# A nanobody against a DoxX family protein

The target is a DoxX family protein from Oligoflexus: MRSKIGWVLSVLPSLLLLFSGFNKIMATEEVLAGLTHFGIDPAHIKGLGVLEIMITLLYLIPRTSFIGAILLTGWMGGAIFTHVRVGDPYFMQVAVAFLIWIGFGLRHYSEVLPLLGMRKPTR

The starting nanobody is: QVQLVESGGGLVQAGGSLRLSCAASGNIPAYRIMGWYRQTPGSQRELVATISYYGDYPAGNTNYVDSVKGRFTISGDNAKNTVYLQMSSLKPEDTAVYYCNLLQTFLGSPFYKLYWGQGTQVTVSS

Folding the sequences together gives this model.
Amino acid sequence: MRSKIGWVLSVLPSLLLLFSGFNKIMATEEVLAGLTHFGIDPAHIKGLGVLEIMITLLYLIPRTSFIGAILLTGWMGGAIFTHVRVGDPYFMQVAVAFLIWIGFGLRHYSEVLPLLGMRKPTR
Amino acid sequence: QVQLVESGGGLVQAGGSLRLSCAASGNIPAYRIMGWYRQTPGSQRELVATISYYGDYPAGNTNYVDSVKGRFTISGDNAKNTVYLQMSSLKPEDTAVYYCNLLQTFLGSPFYKLYWGQGTQVTVSS
């Protein structure tokens, strides 16, 4: 069933984002070392962790999943730029962004097909 | 596990040079950020320089704290899993214990594991 695949593709990247958000809230030594590499001021890291968790939860909740996907796209755009600025690879961040939308589309298949101009056969 | 061993520290006159080495051994991740930090007694560890690695590619981007730009150079030998800090025009203010670290990344993802070396003393006399 497409919905089951959609949920797997949604939950896997969401676990990464929740783990990352939690580590930001805890301001772990690992997170702070990464920020140092990227040249990012740690003053706001805990707030960013809360934000990351909140928008990921919005994405997982079916009623708010579209808004969550939009906000996570913005989140991943910021992550991509952070890596680009220091010349680091960013294809993982791009891949997560695509997985977010594939997972969303498969969870909401019947609503998404018409928006893409792909008509689903009527019963 | 990853082990880091620093070497090359010692006593040097102001204006002199030293080269620090950090040899990594064990199960070294292909995607990693290695760095040099320094610490004086009673202070927090301070960034000196970082260098990134992405698989078998040559050493990636470097980043330096402003106080050492133009004087210190971080470099690496990926074949030997060793990172160097070439320190030139040394000042008494550079006196500290220098630590190497390795931050494991996963394809540039937010998954991180951090390893530290034991440190090597650098003393710059006036």

The site spans target helix residues around Leu16–Ser20, Glu29–Phe38, Met76–Val86 and Met92–Val96, plus the Gly87–Pro89 loop. Numbering runs sequentially along each chain, not by an antibody scheme. All structures and outcomes here are computed, with effects scored from predicted interfaces rather than measured.

Each mutant is compared with the parent, the best design so far. Substituted residues always belong to the binder, and the residues they touch to the target.

## CDR2, CDR3 and their partners

What follows from Leu103 to His and Gly108 to Asn? Leu103 rests against Glu30 and Ala33, while Gly108's backbone hydrogen-bonds to Gln93.

Result: Computed binding goes down sharply, and no reliable pose emerges. Either a polar ring at 103 or a side chain at 108 could be responsible.

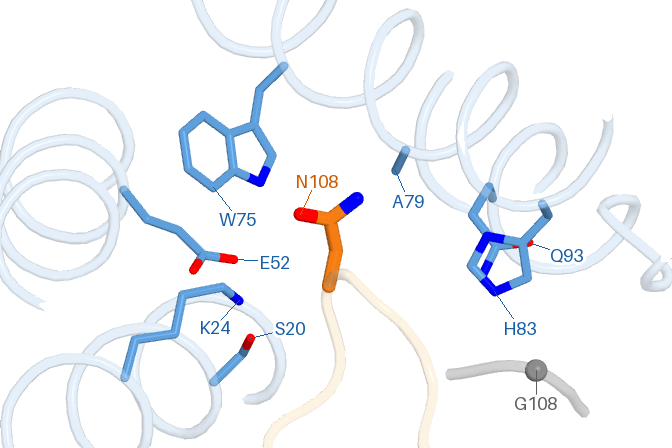
Gly108 to Asn, overlaid on the parent's pose near target His83 and Gln93, with the old side chain gray, the new orange and target residues blue. In every panel, a dashed line is a polar contact in that particular model; some don't hold up in repeat predictions, and the text doesn't count them.

How do Thr50 to Tyr, Ser52 to Phe and Leu107 to Ile fare? Thr50 hydrogen-bonds to His37, Ser52 to Asp88, and Leu107 touches Met92.

Result: The mutant is far inferior by the score and cannot be placed with confidence. Rings replacing small polar side chains may crowd CDR2.

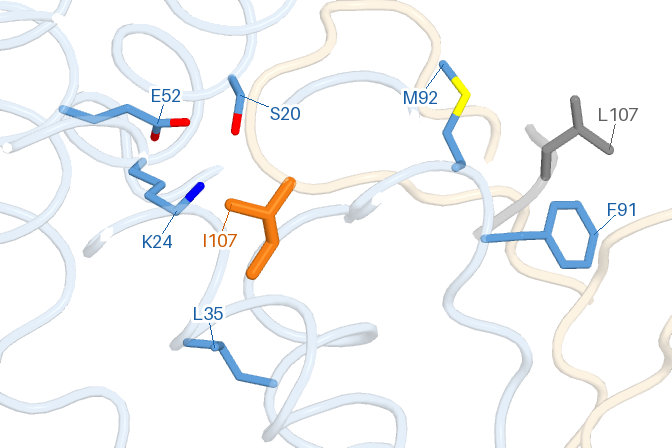
Leu107 to Ile, overlaid on the parent's pose near target Phe91 and Met92.

What about Ser52 to Thr, Gly108 to Thr and Lys113 to Arg? Ser52 and Gly108 hydrogen-bond to Asp88 and Gln93, respectively; Lys113 grazes Glu30.

Result: The set is predicted to be very harmful, leaving the pose uncertain. Thr108 is the least conservative change, and may restrict a backbone that needs glycine's freedom.

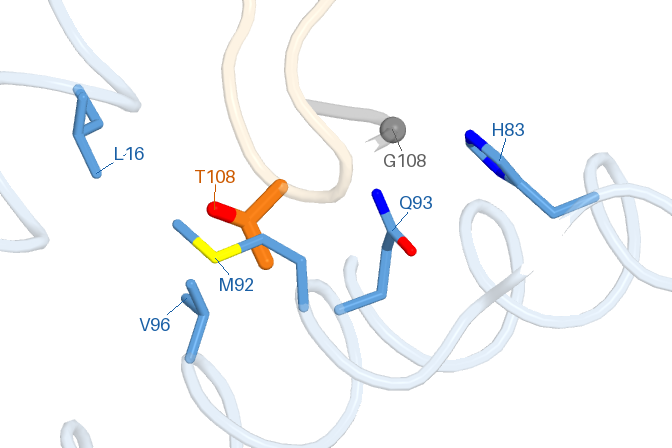
Gly108 to Thr, overlaid on the parent's pose near target Met92 and Gln93.

How do Phe111 to Trp, Tyr112 to Thr and Leu114 to Lys compare? Phe111 touches Leu16 and Phe19, Tyr112 touches Glu30, and Leu114 covers Glu29, Glu30 and Ala33.

Result: Computed binding falls steeply, with no dependable pose. Lysine might seem suited to the glutamates, but leucine's packing against their carbon stems may matter more.

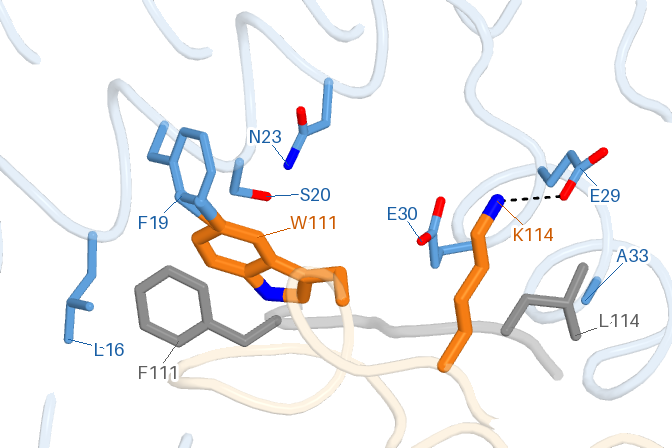
Leu114 to Lys and Phe111 to Trp, with target Phe19, Glu29 and Glu30.

What happens with Tyr54 to Leu and Leu114 to Lys? Tyr54 lies against Pro89, and Leu114 against Glu29, Glu30 and Ala33.

Result: By the score this pair is much inferior, and its placement is unresolved. Lys114 is again suspect, though losing ring-on-proline packing could contribute.

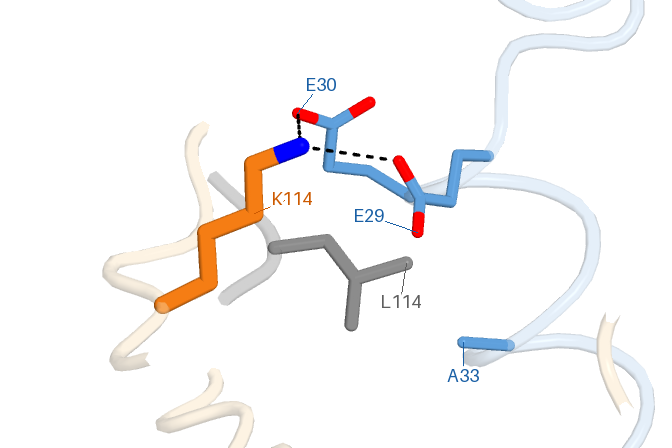
Leu114 to Lys, with target Glu29, Glu30 and Ala33.

What do Ser52 to Thr, Pro110 to Phe and Phe111 to Tyr do? Ser52 hydrogen-bonds to Asp88, Pro110 touches Ser20, and Phe111 meets Leu16 and Phe19.

Result: Computed binding goes up, and this mutant becomes the parent. Phe110 reaches Leu16, Leu17, Met76, Met92 and Val96, Tyr111 keeps Phe19, and Thr52 packs against and hydrogen-bonds to His37, which Thr50 releases. Binder Ser109 gains a hydrogen bond to target His83, and binder Tyr54 one to the backbone of target Gly87. Covering the hydrophobic patch with Phe110 is a plausible cause, though no substitution is tested alone.

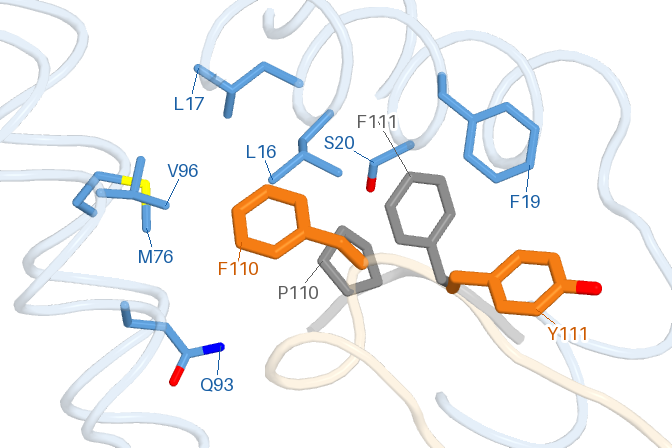
Pro110 to Phe and Phe111 to Tyr, with target Leu16, Leu17, Phe19, Met76 and Val96.

## Around the target's Glu29–Phe38 helix

How do Leu103 to Arg, Ser109 to Thr and Leu114 to Asn fare? Leu103 touches Ala33, Ser109 hydrogen-bonds to His83, and Leu114 meets Glu29 and Glu30.

Result: These are predicted to be very harmful, and no trustworthy pose remains. Replacing both leucines with polar residues probably weakens packing along this helix.

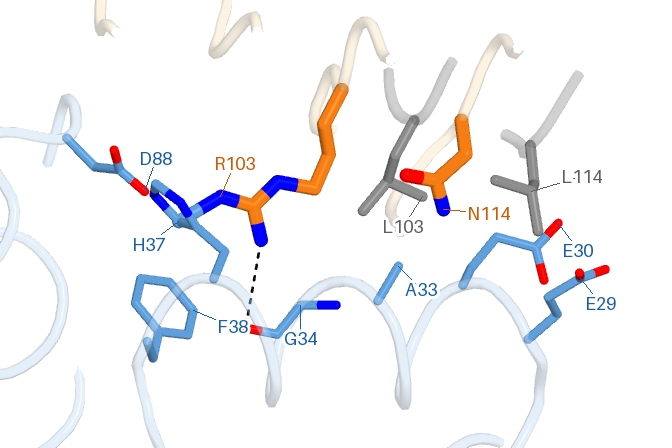
Leu103 to Arg and Leu114 to Asn, with target Glu29, Glu30 and Ala33.

What follows from Tyr112 to Asn and Leu114 to Ser? Tyr112 covers Glu30, Val31 and Gly34, beside Leu114 on Glu29 and Glu30.

Result: Computed binding drops heavily, without a credible pose. Short polar side chains likely leave this surface uncovered.

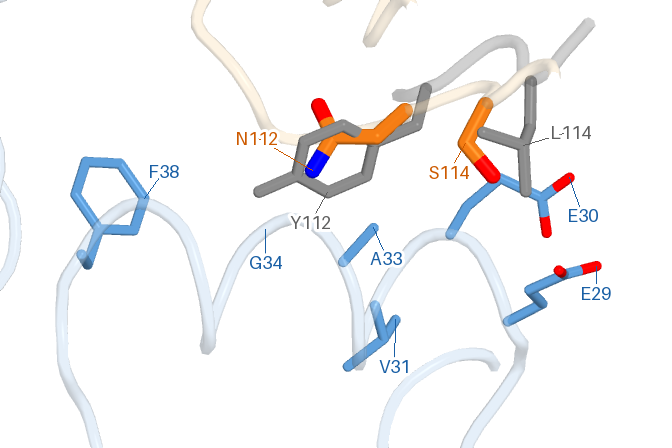
Tyr112 to Asn and Leu114 to Ser, with target Glu29, Glu30, Val31 and Gly34.

What about Ile33 to Gln and Leu114 to Trp? CDR1's Ile33 leans on His37, and Leu114 on Glu29 and Glu30.

Result: The mutant is greatly inferior by the score, its pose undetermined. Tryptophan may fit leucine's space poorly, or glutamine may be too polar to replace isoleucine.

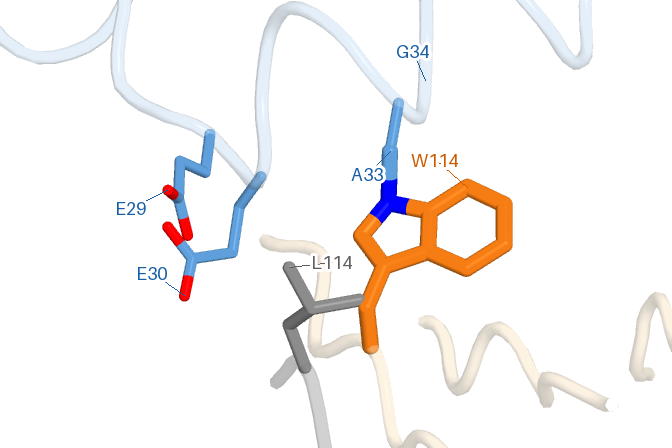
Leu114 to Trp, with target Glu29, Glu30 and Ala33.

How do Gly108 to Arg and Tyr112 to His compare? Gly108's backbone hydrogen-bonds to Gln93, and Tyr112 spans Glu30, Val31 and Gly34.

Result: The prediction is of severe harm, with no settled pose. Position 108 may lack room for a side chain, and histidine may not reproduce tyrosine's fit.

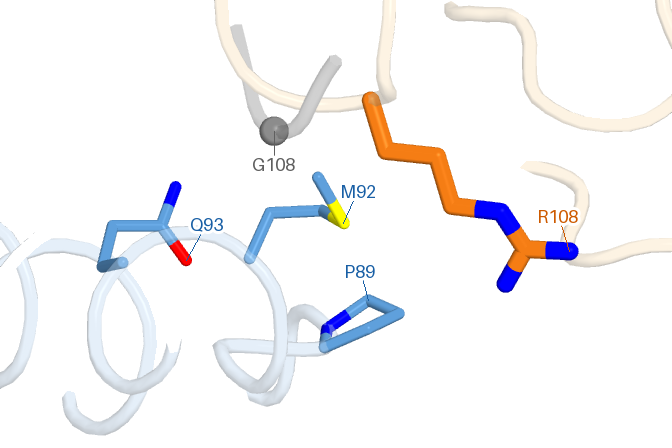
Gly108 to Arg, with target Pro89, Met92 and Gln93.

## The margins and the CDR3 face

What do Pro29 to Ala and Thr50 to Gly do? Binder Pro29 has no lasting target contact, and Thr50 now only brushes Thr36.

Result: The pair is predicted to be helpful, and both are carried forward. Neither new residue steadily touches the target, and binder Tyr54 loses its hydrogen bonds to target Gly87 and Asp88. The contacts do not explain the gain.

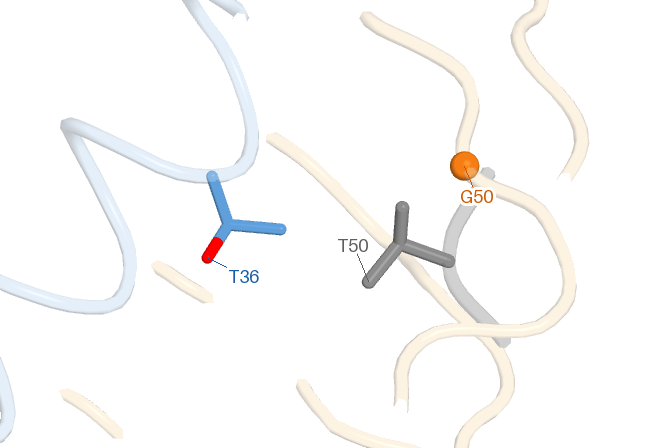
Thr50 to Gly, with target Thr36.

What happens with Ile33 to Val, Leu103 to Phe, Tyr112 to Gly and Leu114 to Ile? Ile33 touches His37, Leu103 touches Ala33, Tyr112 meets Glu30 and Val31, and Leu114 meets Glu29, Glu30 and Ala33.

Result: Computed binding goes far down, and the pose is unreliable. Removing the Tyr112 ring is the most drastic change, but the hydrophobic swaps also alter shape.

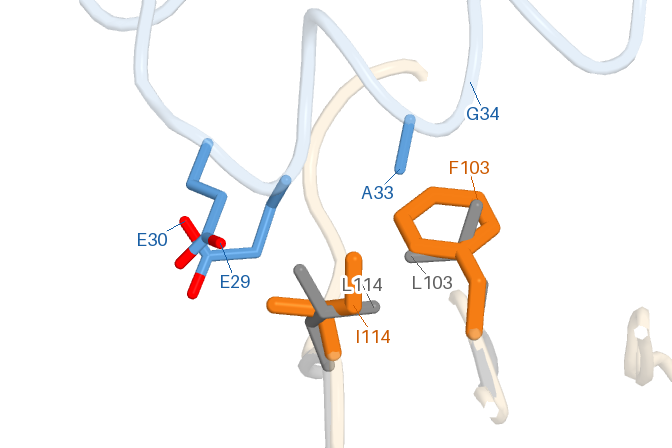
Leu114 to Ile and Leu103 to Phe, overlaid on the parent's pose near target Glu29, Glu30 and Ala33.

How do Met34 to Trp, Thr105 to Pro, Phe106 to Gly and Lys113 to Arg fare? Lys113 skims Glu30; the others make no steady target contact.

Result: This mutant is superior by the score and becomes the parent. None of the new residues steadily touches the target, but binder Leu107 gains target Leu16 and binder Tyr112 regains target Gly34, while binder Phe110 leaves target Ser20. Proline and glycine may reshape CDR3 indirectly. With Thr52 and Arg113 both now tolerated, Thr108 looks the likeliest cause of their earlier poor showing.

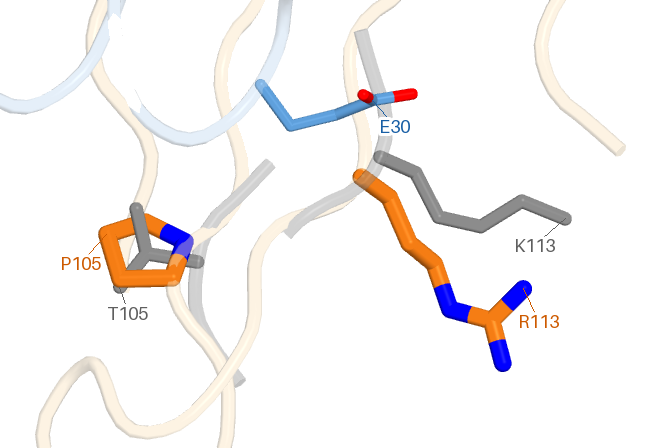
Lys113 to Arg and Thr105 to Pro, with target Glu30.

What about Leu103 to Phe and Tyr112 to Phe? Leu103 touches Ala33, and Tyr112 covers Glu30, Val31 and Gly34.

Result: Computed binding decreases greatly. Phe103 touches Ala33 and Gly34, Phe112 keeps Glu30 and Val31 but loses Gly34, and binder Thr52 stops packing against target His37. The ring at 103 may displace its neighbors, although the missing hydroxyl at 112 could also matter.

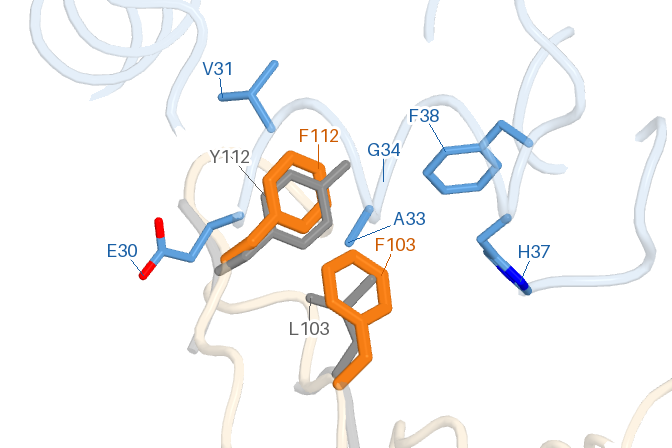
Tyr112 to Phe and Leu103 to Phe, with target Glu30, Val31, Ala33 and Gly34.

What follows from Tyr54 to Trp, Leu103 to Met and Tyr111 to Phe? The old residues touch Pro89, Ala33 and Phe19, respectively.

Result: The mutant is far inferior by the score, and the pose moves. Trp54 keeps Pro89, Met103 adds Gly34 and His37, and Phe111 adds Leu16 and Ser20. However, the binder loses Thr52's packing on target His37, Leu107's on target Leu16, and Gly108's hydrogen bond to target Gln93. The added contacts apparently cannot offset those losses.

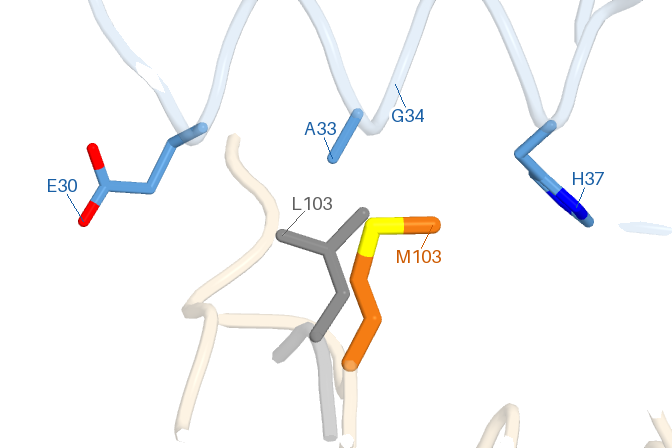
Leu103 to Met, with target Ala33, Gly34 and His37.

How do Leu103 to Val, Gly108 to Arg and Phe110 to Trp compare? Leu103 touches Ala33, Gly108 hydrogen-bonds to Gln93, and Phe110 covers Leu16, Leu17, Met76 and Val96.

Result: The combination is predicted to be very harmful and yields no convincing pose. It alters two apparently sensitive positions, so tryptophan at 110 cannot be judged separately.

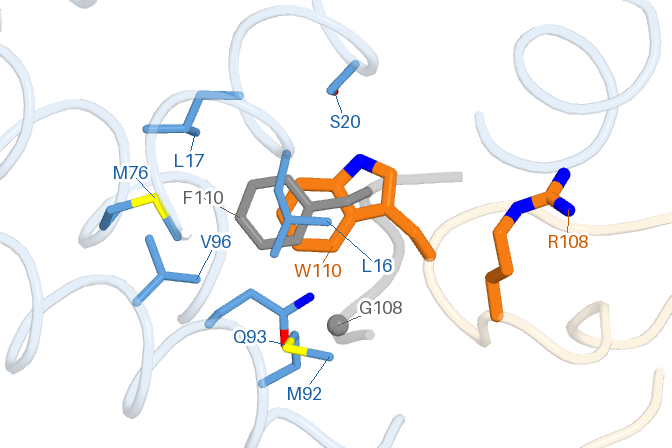
Phe110 to Trp and Gly108 to Arg, with target Leu16, Met76, Gln93 and Val96.

## What the target wants

The best design carries Pro29 to Ala, Met34 to Trp, Thr50 to Gly, Ser52 to Thr, Thr105 to Pro, Phe106 to Gly, Pro110 to Phe, Phe111 to Tyr and Lys113 to Arg. It is far superior to the start by the score, with a confidently predicted interface.

Its sequence is: QVQLVESGGGLVQAGGSLRLSCAASGNIAAYRIWGWYRQTPGSQRELVAGITYYGDYPAGNTNYVDSVKGRFTISGDNAKNTVYLQMSSLKPEDTAVYYCNLLQPGLGSFYYRLYWGQGTQVTVSS

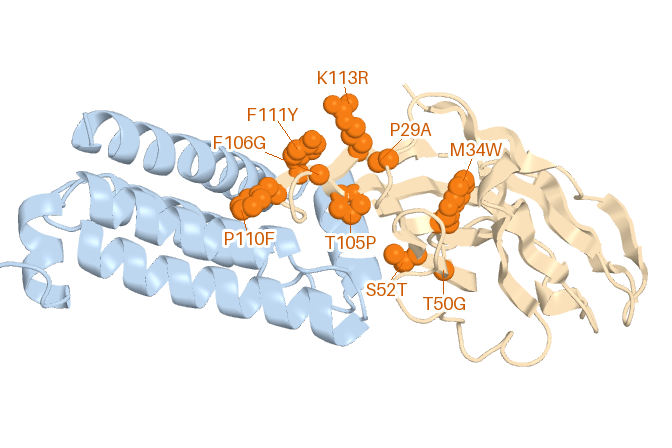
The whole final complex, with the target pale blue, the binder pale orange and side chains that differ from the start as orange spheres.

The predictions favor hydrophobic CDR3 side chains over the target's Leu16, Leu17, Phe19, Met76 and Val96, supplied by binder Leu107, Phe110 and Tyr111. Alongside them, binder Gly108 and Ser109 hydrogen-bond to target Gln93 and His83.

Along the target's Glu29–Gly34 stretch, they favor binder Leu103, Tyr112 and Leu114, with binder Trp116 hydrogen-bonding to target Glu29. Modest-sized binder Ile33 and Thr52 meet target His37, while binder Tyr31 and Tyr54 offer rings to target Pro89, Tyr31 also hydrogen-bonding to Asp88.

The predictions argue against bulky rings at binder positions 50 and 52, any side chain at 108, and replacing Leu103, Tyr112 or Leu114, even with similar residues or charges that complement the target's glutamates. Because substitutions always come in groups, each of these preferences is an inference.